Q: The target is a teichoic acid biosynthesis protein from the Terrabacteria group, possibly one domain of it.

Target sequence: MINRGKYPVLGVEISAIDYEYGVEAIINAAKTRSPLAMTALAVHGVMTGFFDPVHRRPLNAFDLVTPDGQPVRWACNWIHGIKLPDRVYGPALILKV

Starting minibinder: MRRRLRIERDKNGNVIAKALDENGNEVMPPFYIPERFAPMLLGQEFAFPFKKISENVLVIFLVSEDGEEHALVIPIPDQIKDVVDEFVQ

Folding the sequences together gives this model.
């Protein structure tokens, strides 16, 4: 499972994770009864955060900000030289839990 | 699907969620949301389904008007523990 922390894409901090880590994070939150907030961001979400600092600040406060689409995954990999194997699509993540 | 979750503050300043039907009527008791989630959610309405992922923990799926998808993983709030099973998938 992969968790390399968060990496900025146009000022929006993207969680460098895979599905396995996302599932484990949800299970651990349940096990410890610690609230967890996550958001799944595709290109529109990243661009909204880029152009609007008022929107960007809450986005960067989420515990997990998943690369919901392939373009966000590609940008993260290209800009930061990391090797995310896939996007982390919100609906698919939840089904795996 | 026609149900919406509205996030607001109550008279005491607590962040609460109200589950509303299509006519704006409450379909379950309001319940507390952790204060640290207020900046992300306050003043918005979301389409939502619930999923129970363990005996005592709820995932709330939130889809904003802009199509942003959030998920909250929280202990089942006391306010709704007697009724939540009617609303989970």
């Amino acid at each position: 499972m992969i968790n390399r922390g968060k990496y900025p894409v146009l000022g929006v901090e993207i969680s460098a994770i895979d599905y396995e880590y996302g599932v484990e994070a949800i299970i651990n939150a349940a096990k410890t009864r610690s609230p967890l907030a996550m958001t799944a961001l595709a290109v529109h979400g990243v661009m909204t955060g880029f152009f609007d600092p008022v929107h960007r600040r809450p986005l960067n406060a989420f515990d997990l900000v998943t690369p919901d689409g392939q373009p966000v995954r590609w940008a993260c990999n290209w800009i930061h030289g990391i090797k995310l194997p896939d996007r982390v699509y919100g609906p698919a993540l939840i089904l795996k839990v | 699907m026609r149900r919406r979750l509205r996030i607001e503050r109550d008279k005491n300043g607590n962040v609460i969620a109200k589950a509303l039907d299509e006519n704006g009527n409450e379909v379950m008791p309001p319940f507390y949301i952790p204060e640290r989630f207020a900046p992300m959610l306050l003043g918005q309405e979301f389409a939502f389904p619930f999923k129970k992922i363990s005996e005592n923990v709820l995932v709330i799926f939130l889809v904003s008007e802009d199509g942003e998808e959030h998920a909250l993983v929280i202990p089942i709030p006391d306010q709704i523990k007697d009724v939540v099973d009617e609303f989970v998938q």

A: All structures and binding changes discussed here are computed predictions, not experimental observations.

Q: What do F37L and M40I do in the binder's first helix?

A: Predicted binding is reduced. Phe37 lies against the target's Pro35, Leu36 and Ala37, whereas the smaller leucine reaches only Ala37. Isoleucine at 40 trades target Ala61 for Pro58. Thinner hydrophobic coverage may be the cost, and the starting design stays.

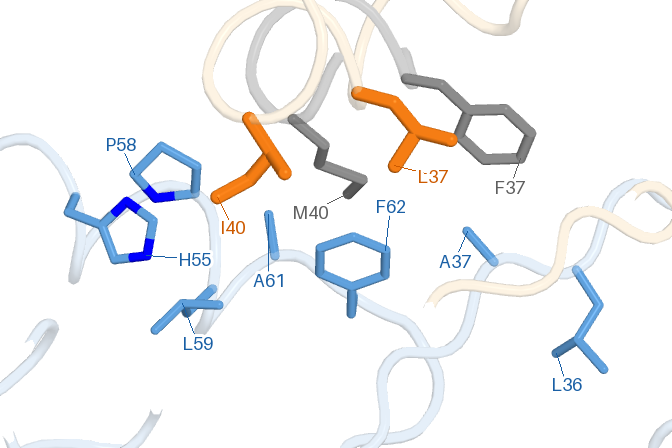
F37L and M40I near target Leu36, Ala37, Pro58 and Phe62, with old side chains gray, new ones orange and target residues blue. Throughout, dashed lines are the polar contacts of just the one model drawn; only those that persist from model to model count as bonds in the text.

Q: And P39L with A71L?

A: The modelled interaction gets stronger. Pro39 only grazes target Pro58, but leucine rests against Arg57, Pro58 and Ala61. On the binder's sixth strand, Leu71 keeps the backbone hydrogen bonding to target Met38 and extends to Ile26 and Ile94. Both plausibly bury more nonpolar surface, and this becomes the best design so far.

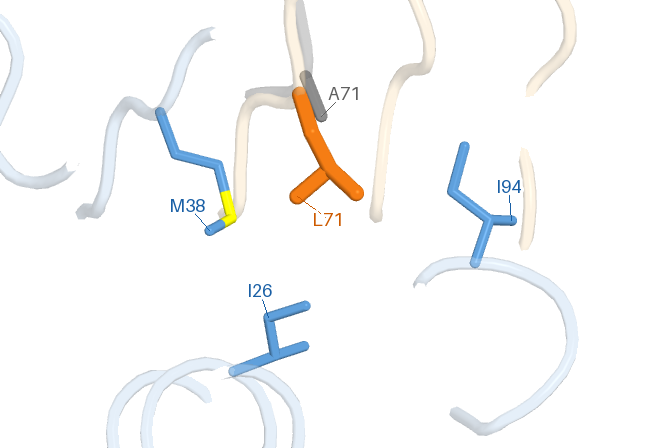
A71L with target Ile26, Met38 and Ile94.

Q: What happens with M40V and I53M?

A: Predicted binding falls sharply. Valine keeps target Phe62 and gains Pro58 but loses Ala37 and Ala61, perhaps lacking methionine's reach. On the fourth strand, Met53 leaves target Ala30 for Ile26, Ile27 and Val97. Neither is kept.

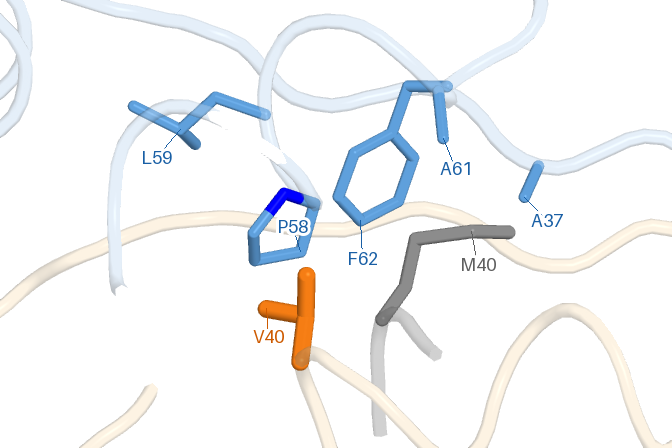
M40V with target Ala37, Pro58, Ala61 and Phe62.

Q: How about R36Q and L39V?

A: They weaken the modelled interaction. Glutamine preserves Arg36's hydrogen bond to the target's Pro35 backbone but, being neutral, cannot form the salt bridge with Asp63. The shorter Val39 only brushes target Pro58 and Ala61. Either loss could matter.

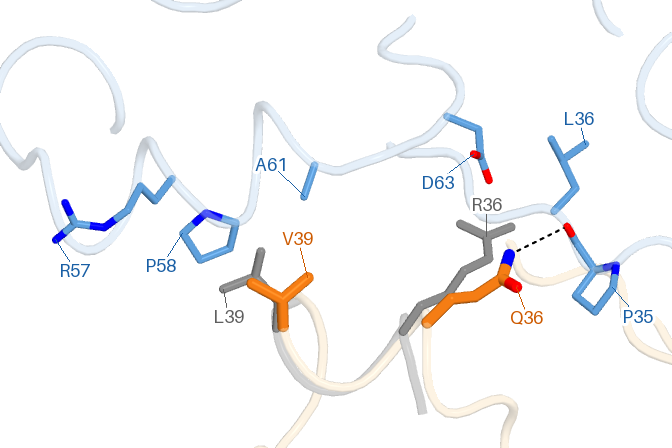
R36Q and L39V with target Pro35, Pro58, Ala61 and Asp63.

Q: What about A19V with L71A?

A: Predicted binding is reduced. Position 19, on the second strand, makes no lasting target contact either way. Ala71 keeps its backbone pairing but gives up the packing against target Ile26, Met38 and Ile94, the likelier cause.

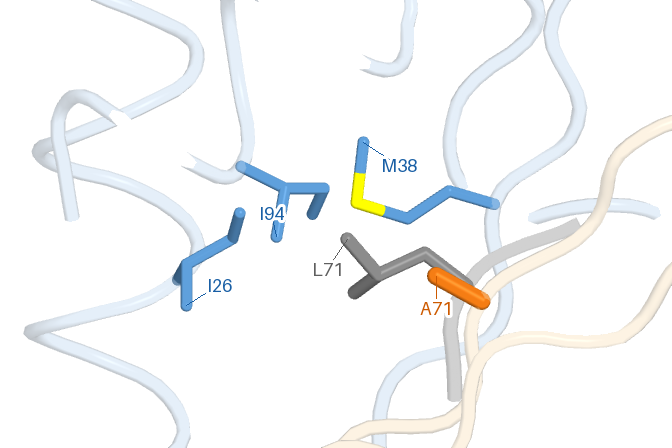
L71A with target Ile26, Met38 and Ile94.

Q: How do F37Y and E69D fare?

A: The modelled interaction gets much weaker. Tyr37 adds hydrogen bonds to the target backbone from Pro35 to Ala37 but stops packing against Leu36. On the sixth strand, the shorter Asp69 loses target Pro91, and binder Leu39 also loses Ala61. The new bonds may not repay the lost packing and the cost of burying a hydroxyl.

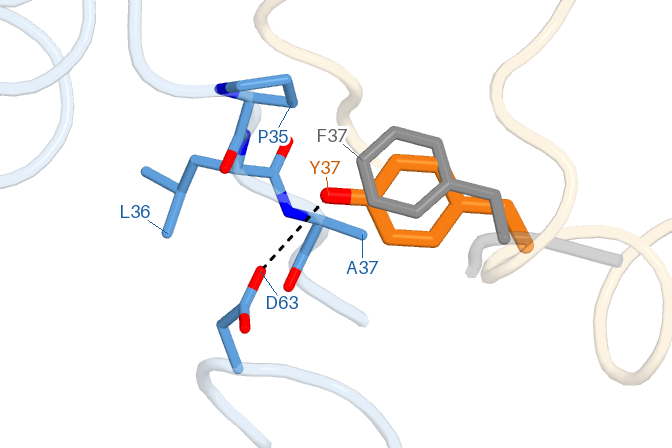
F37Y with target Pro35, Leu36 and Ala37.

Q: And R36G with E69I?

A: Predicted binding is greatly reduced. Ile69 keeps its backbone bonds and touches target Pro91, while removing a negative charge beside Asp68. Gly36, however, loses arginine's hold on target Pro35 and Asp63, and glycine can loosen a helix. Binder Lys51 and Glu68 lose their hydrogen bonds to the target too, suggesting a wider disturbance.

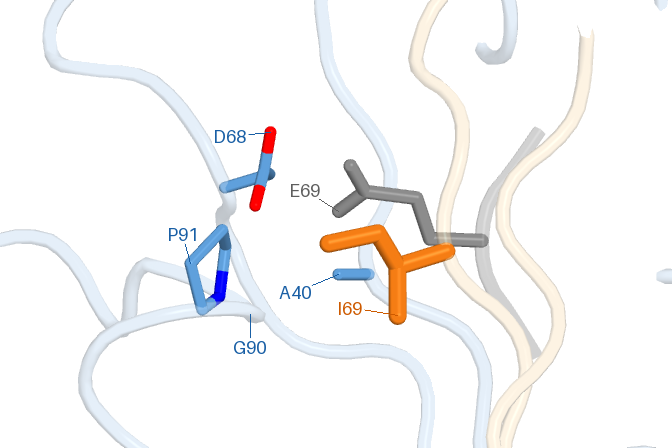
E69I with target Ala40, Asp68 and Pro91.

Q: What comes of L39P and E69P?

A: There is a large drop in predicted binding. Pro39 again only skims target Pro58, giving up Arg57 and Ala61. Pro69 packs against target Ala40 instead of Pro91. Backbone bonding persists in the model, but proline lacks an amide hydrogen and generally suits strands poorly. Contacts gained elsewhere do not appear to compensate.

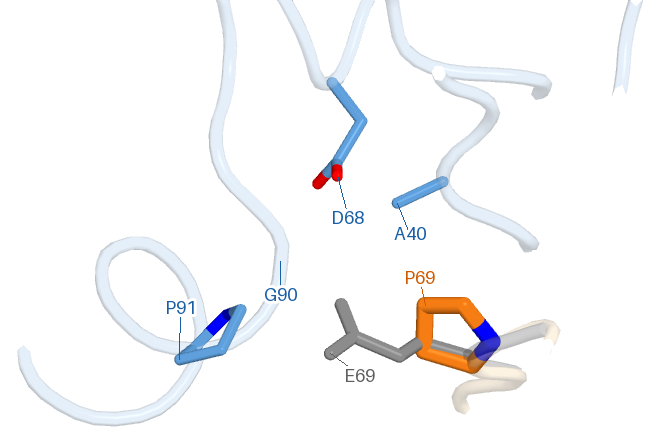
E69P with target Ala40, Asp68 and Pro91.

Q: What about R36S and L71W?

A: The modelled interaction is far weaker, and the binder's placement is too uncertain to read contacts from. Serine cannot form a salt bridge with target Asp63, and tryptophan may be too bulky for leucine's place among Ile26, Met38 and Ile94.

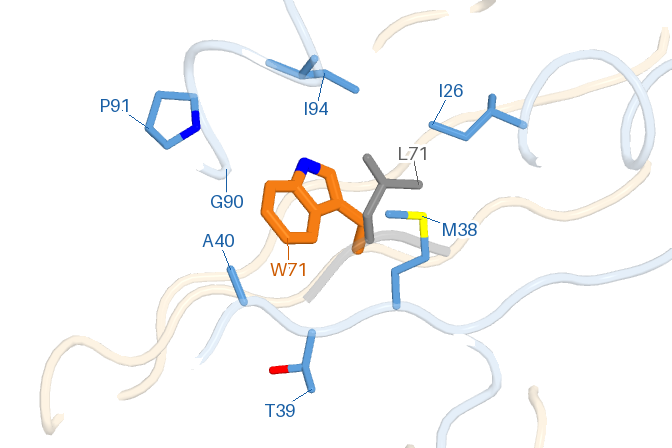
L71W with target Ile26, Met38 and Ile94.

Q: And R36E with L71F?

A: Predicted binding drops steeply, again without a reliable arrangement. Glutamate would put a negative charge near target Asp63, and a rigid ring at binder position 71 might crowd the strand pairing. Their effects cannot be separated.

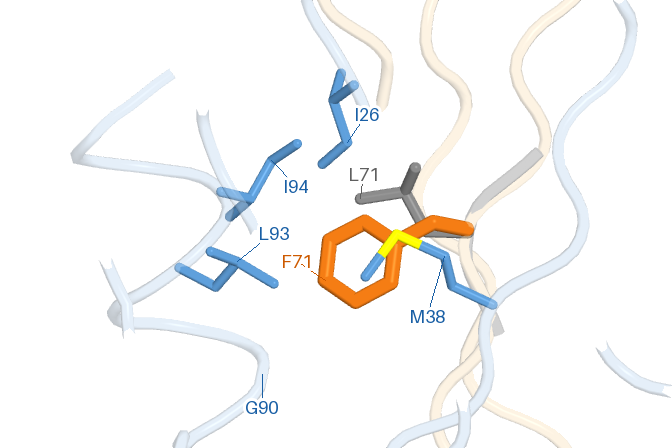
L71F with target Ile26, Met38 and Ile94.

Q: What do F37V and I74Y do?

A: They greatly weaken the modelled interaction. Val37 touches target Ala37 and Phe62 but abandons Pro35 and Leu36. Tyr74, on the sixth strand, loses isoleucine's faint contact with target Pro35. Binder Pro34 and Leu39 also lose packing, so the helix may sit differently without its aromatic ring.

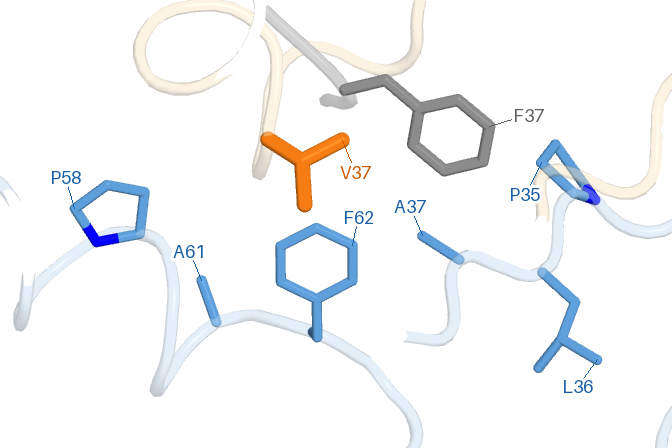
F37V with target Pro35, Leu36, Ala37 and Phe62.

Q: How about F37W and E69M?

A: Predicted binding is improved. Tryptophan covers target Pro35, Leu36 and Ala37, as phenylalanine does, with a broader ring. Met69 retains the backbone bonds to target Thr39 and Ala40, packs against Ala40 as well as Pro91, and carries no charge to repel Asp68. Either could contribute, and both enter the best design so far.

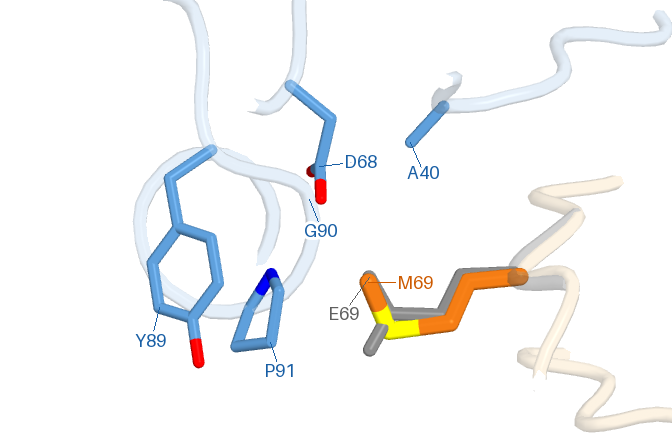
E69M with target Ala40, Asp68 and Pro91.

Q: What follows from I53V and F61M?

A: Predicted binding is essentially unchanged. Valine keeps isoleucine's contacts with target Ala30 and Val97. On the fifth strand, Met61 touches target Ile94 instead of Pro91. Binder Met69 gains Gly90, while Leu71 loses Ile26 and Ile94. These shifts may roughly cancel, and neither substitution is carried forward.

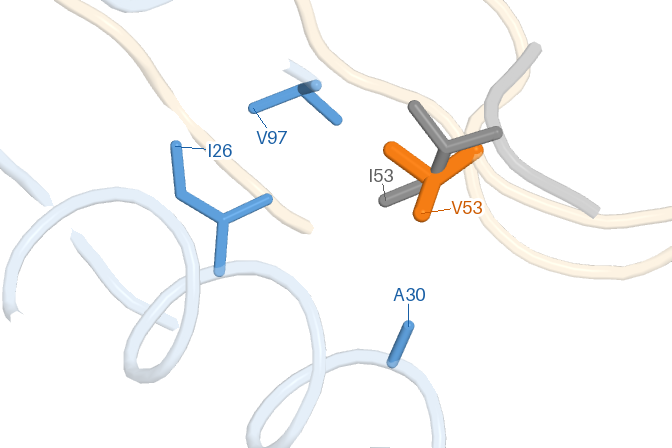
I53V with target Ile26, Ala30 and Val97.

Q: And L71Y with L72E?

A: The modelled interaction weakens severely, leaving no trustworthy picture of the complex. Tyrosine brings bulk and a hydroxyl to a nonpolar patch, while glutamate puts a charge where binder Leu72 meets target Ala37. Both could disrupt the strand's fit.

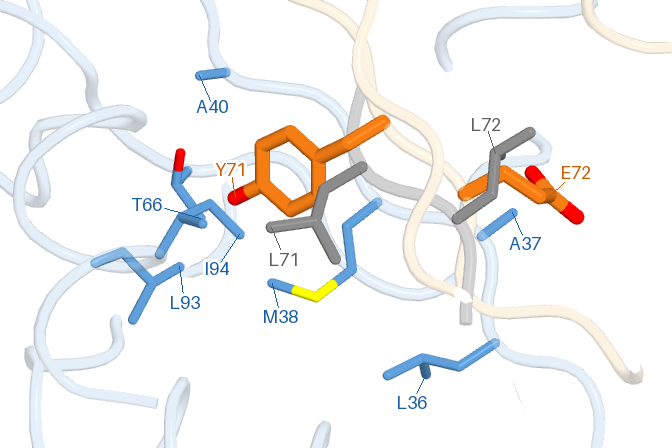
L71Y and L72E with target Ala37, Met38 and Ile94.

Q: What about V73T and P75A, further along that strand?

A: The modelled interaction gets stronger. Thr73 keeps the backbone pairing with target Leu36 and contact with Ala29, but loses packing against Ile26 and Leu36. Ala75 only brushes target Arg33, which proline rests against. Binder Leu71 gains Leu93 but loses Ile26 and Met38, and Trp37 loses Leu36. These contacts do not explain the gain, but both substitutions join the best design so far.

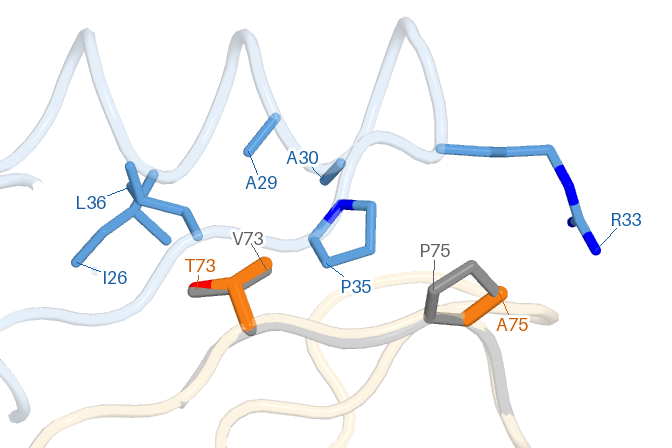
V73T and P75A with target Ala29, Arg33 and Leu36.

Q: How do E68Q and L71A fare?

A: Predicted binding is reduced. Gln68 trades glutamate's hydrogen bond with target His55 for bonds to Thr39 and the Ala40 backbone. Ala71 loses target Leu93 and Ile94, and neighboring binder residues reshuffle their packing. As before, alanine may leave this patch underfilled.

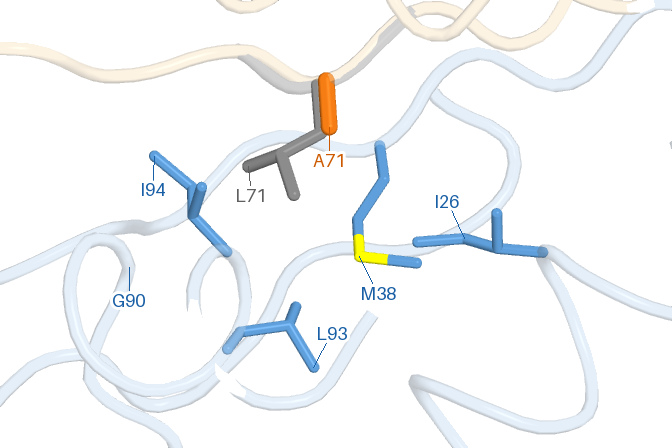
L71A with target Met38, Leu93 and Ile94.

Q: And W37Y with L71D?

A: Predicted binding is much reduced, and no dependable placement emerges. Tyrosine would put a hydroxyl near target Pro35 and Ala37, and aspartate a charge against Leu93 and Ile94, where shedding its water is probably costly.

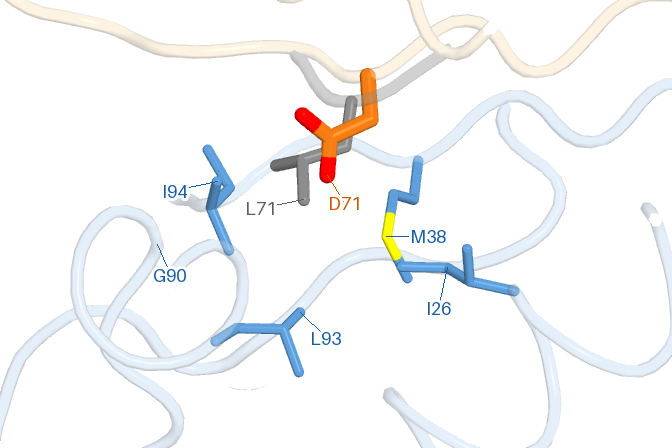
L71D with target Met38, Leu93 and Ile94.

Q: Which design is best overall?

A: The one carrying F37W, P39L, E69M, A71L, V73T and P75A. Its predicted binding is far stronger than the starting design's, and its interface is modelled with confidence.

Final sequence: MRRRLRIERDKNGNVIAKALDENGNEVMPPFYIPERWALMLLGQEFAFPFKKISENVLVIFLVSEDGEMHLLTIAIPDQIKDVVDEFVQ

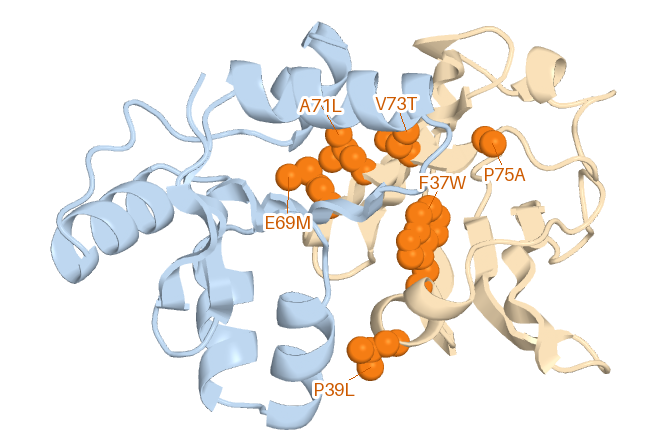
The final complex, target pale blue and binder pale orange, with side chains that differ from the start as orange spheres.

Q: What does this target want from a binder?

A: The predictions favor a strand that pairs with the target backbone at Leu36, Met38 and Ala40, through binder positions 73, 71 and 69. They favor leucine at 71 against target Leu93 and Ile94, uncharged methionine at 69 near Pro91 and Asp68, and threonine at 73 together with alanine at 75. Binder Glu68 and His70 add hydrogen bonds to target His55 and Thr39, while nonpolar residues at 53, 61 and 72 supply further packing.

On the helix, they favor Arg36 facing target Asp63, a large aromatic such as tryptophan at 37 over Pro35 and Ala37, and the long nonpolar Leu39 and Met40 across Pro58, Ala61 and Phe62.

Substitutions come in pairs, so individual blame is inferred. Still, the predictions argue against replacing Arg36, shrinking 37, 39 or 40, tyrosine at 37, proline at 69, a charge at 72, and alanine, aspartate or aromatic rings at 71.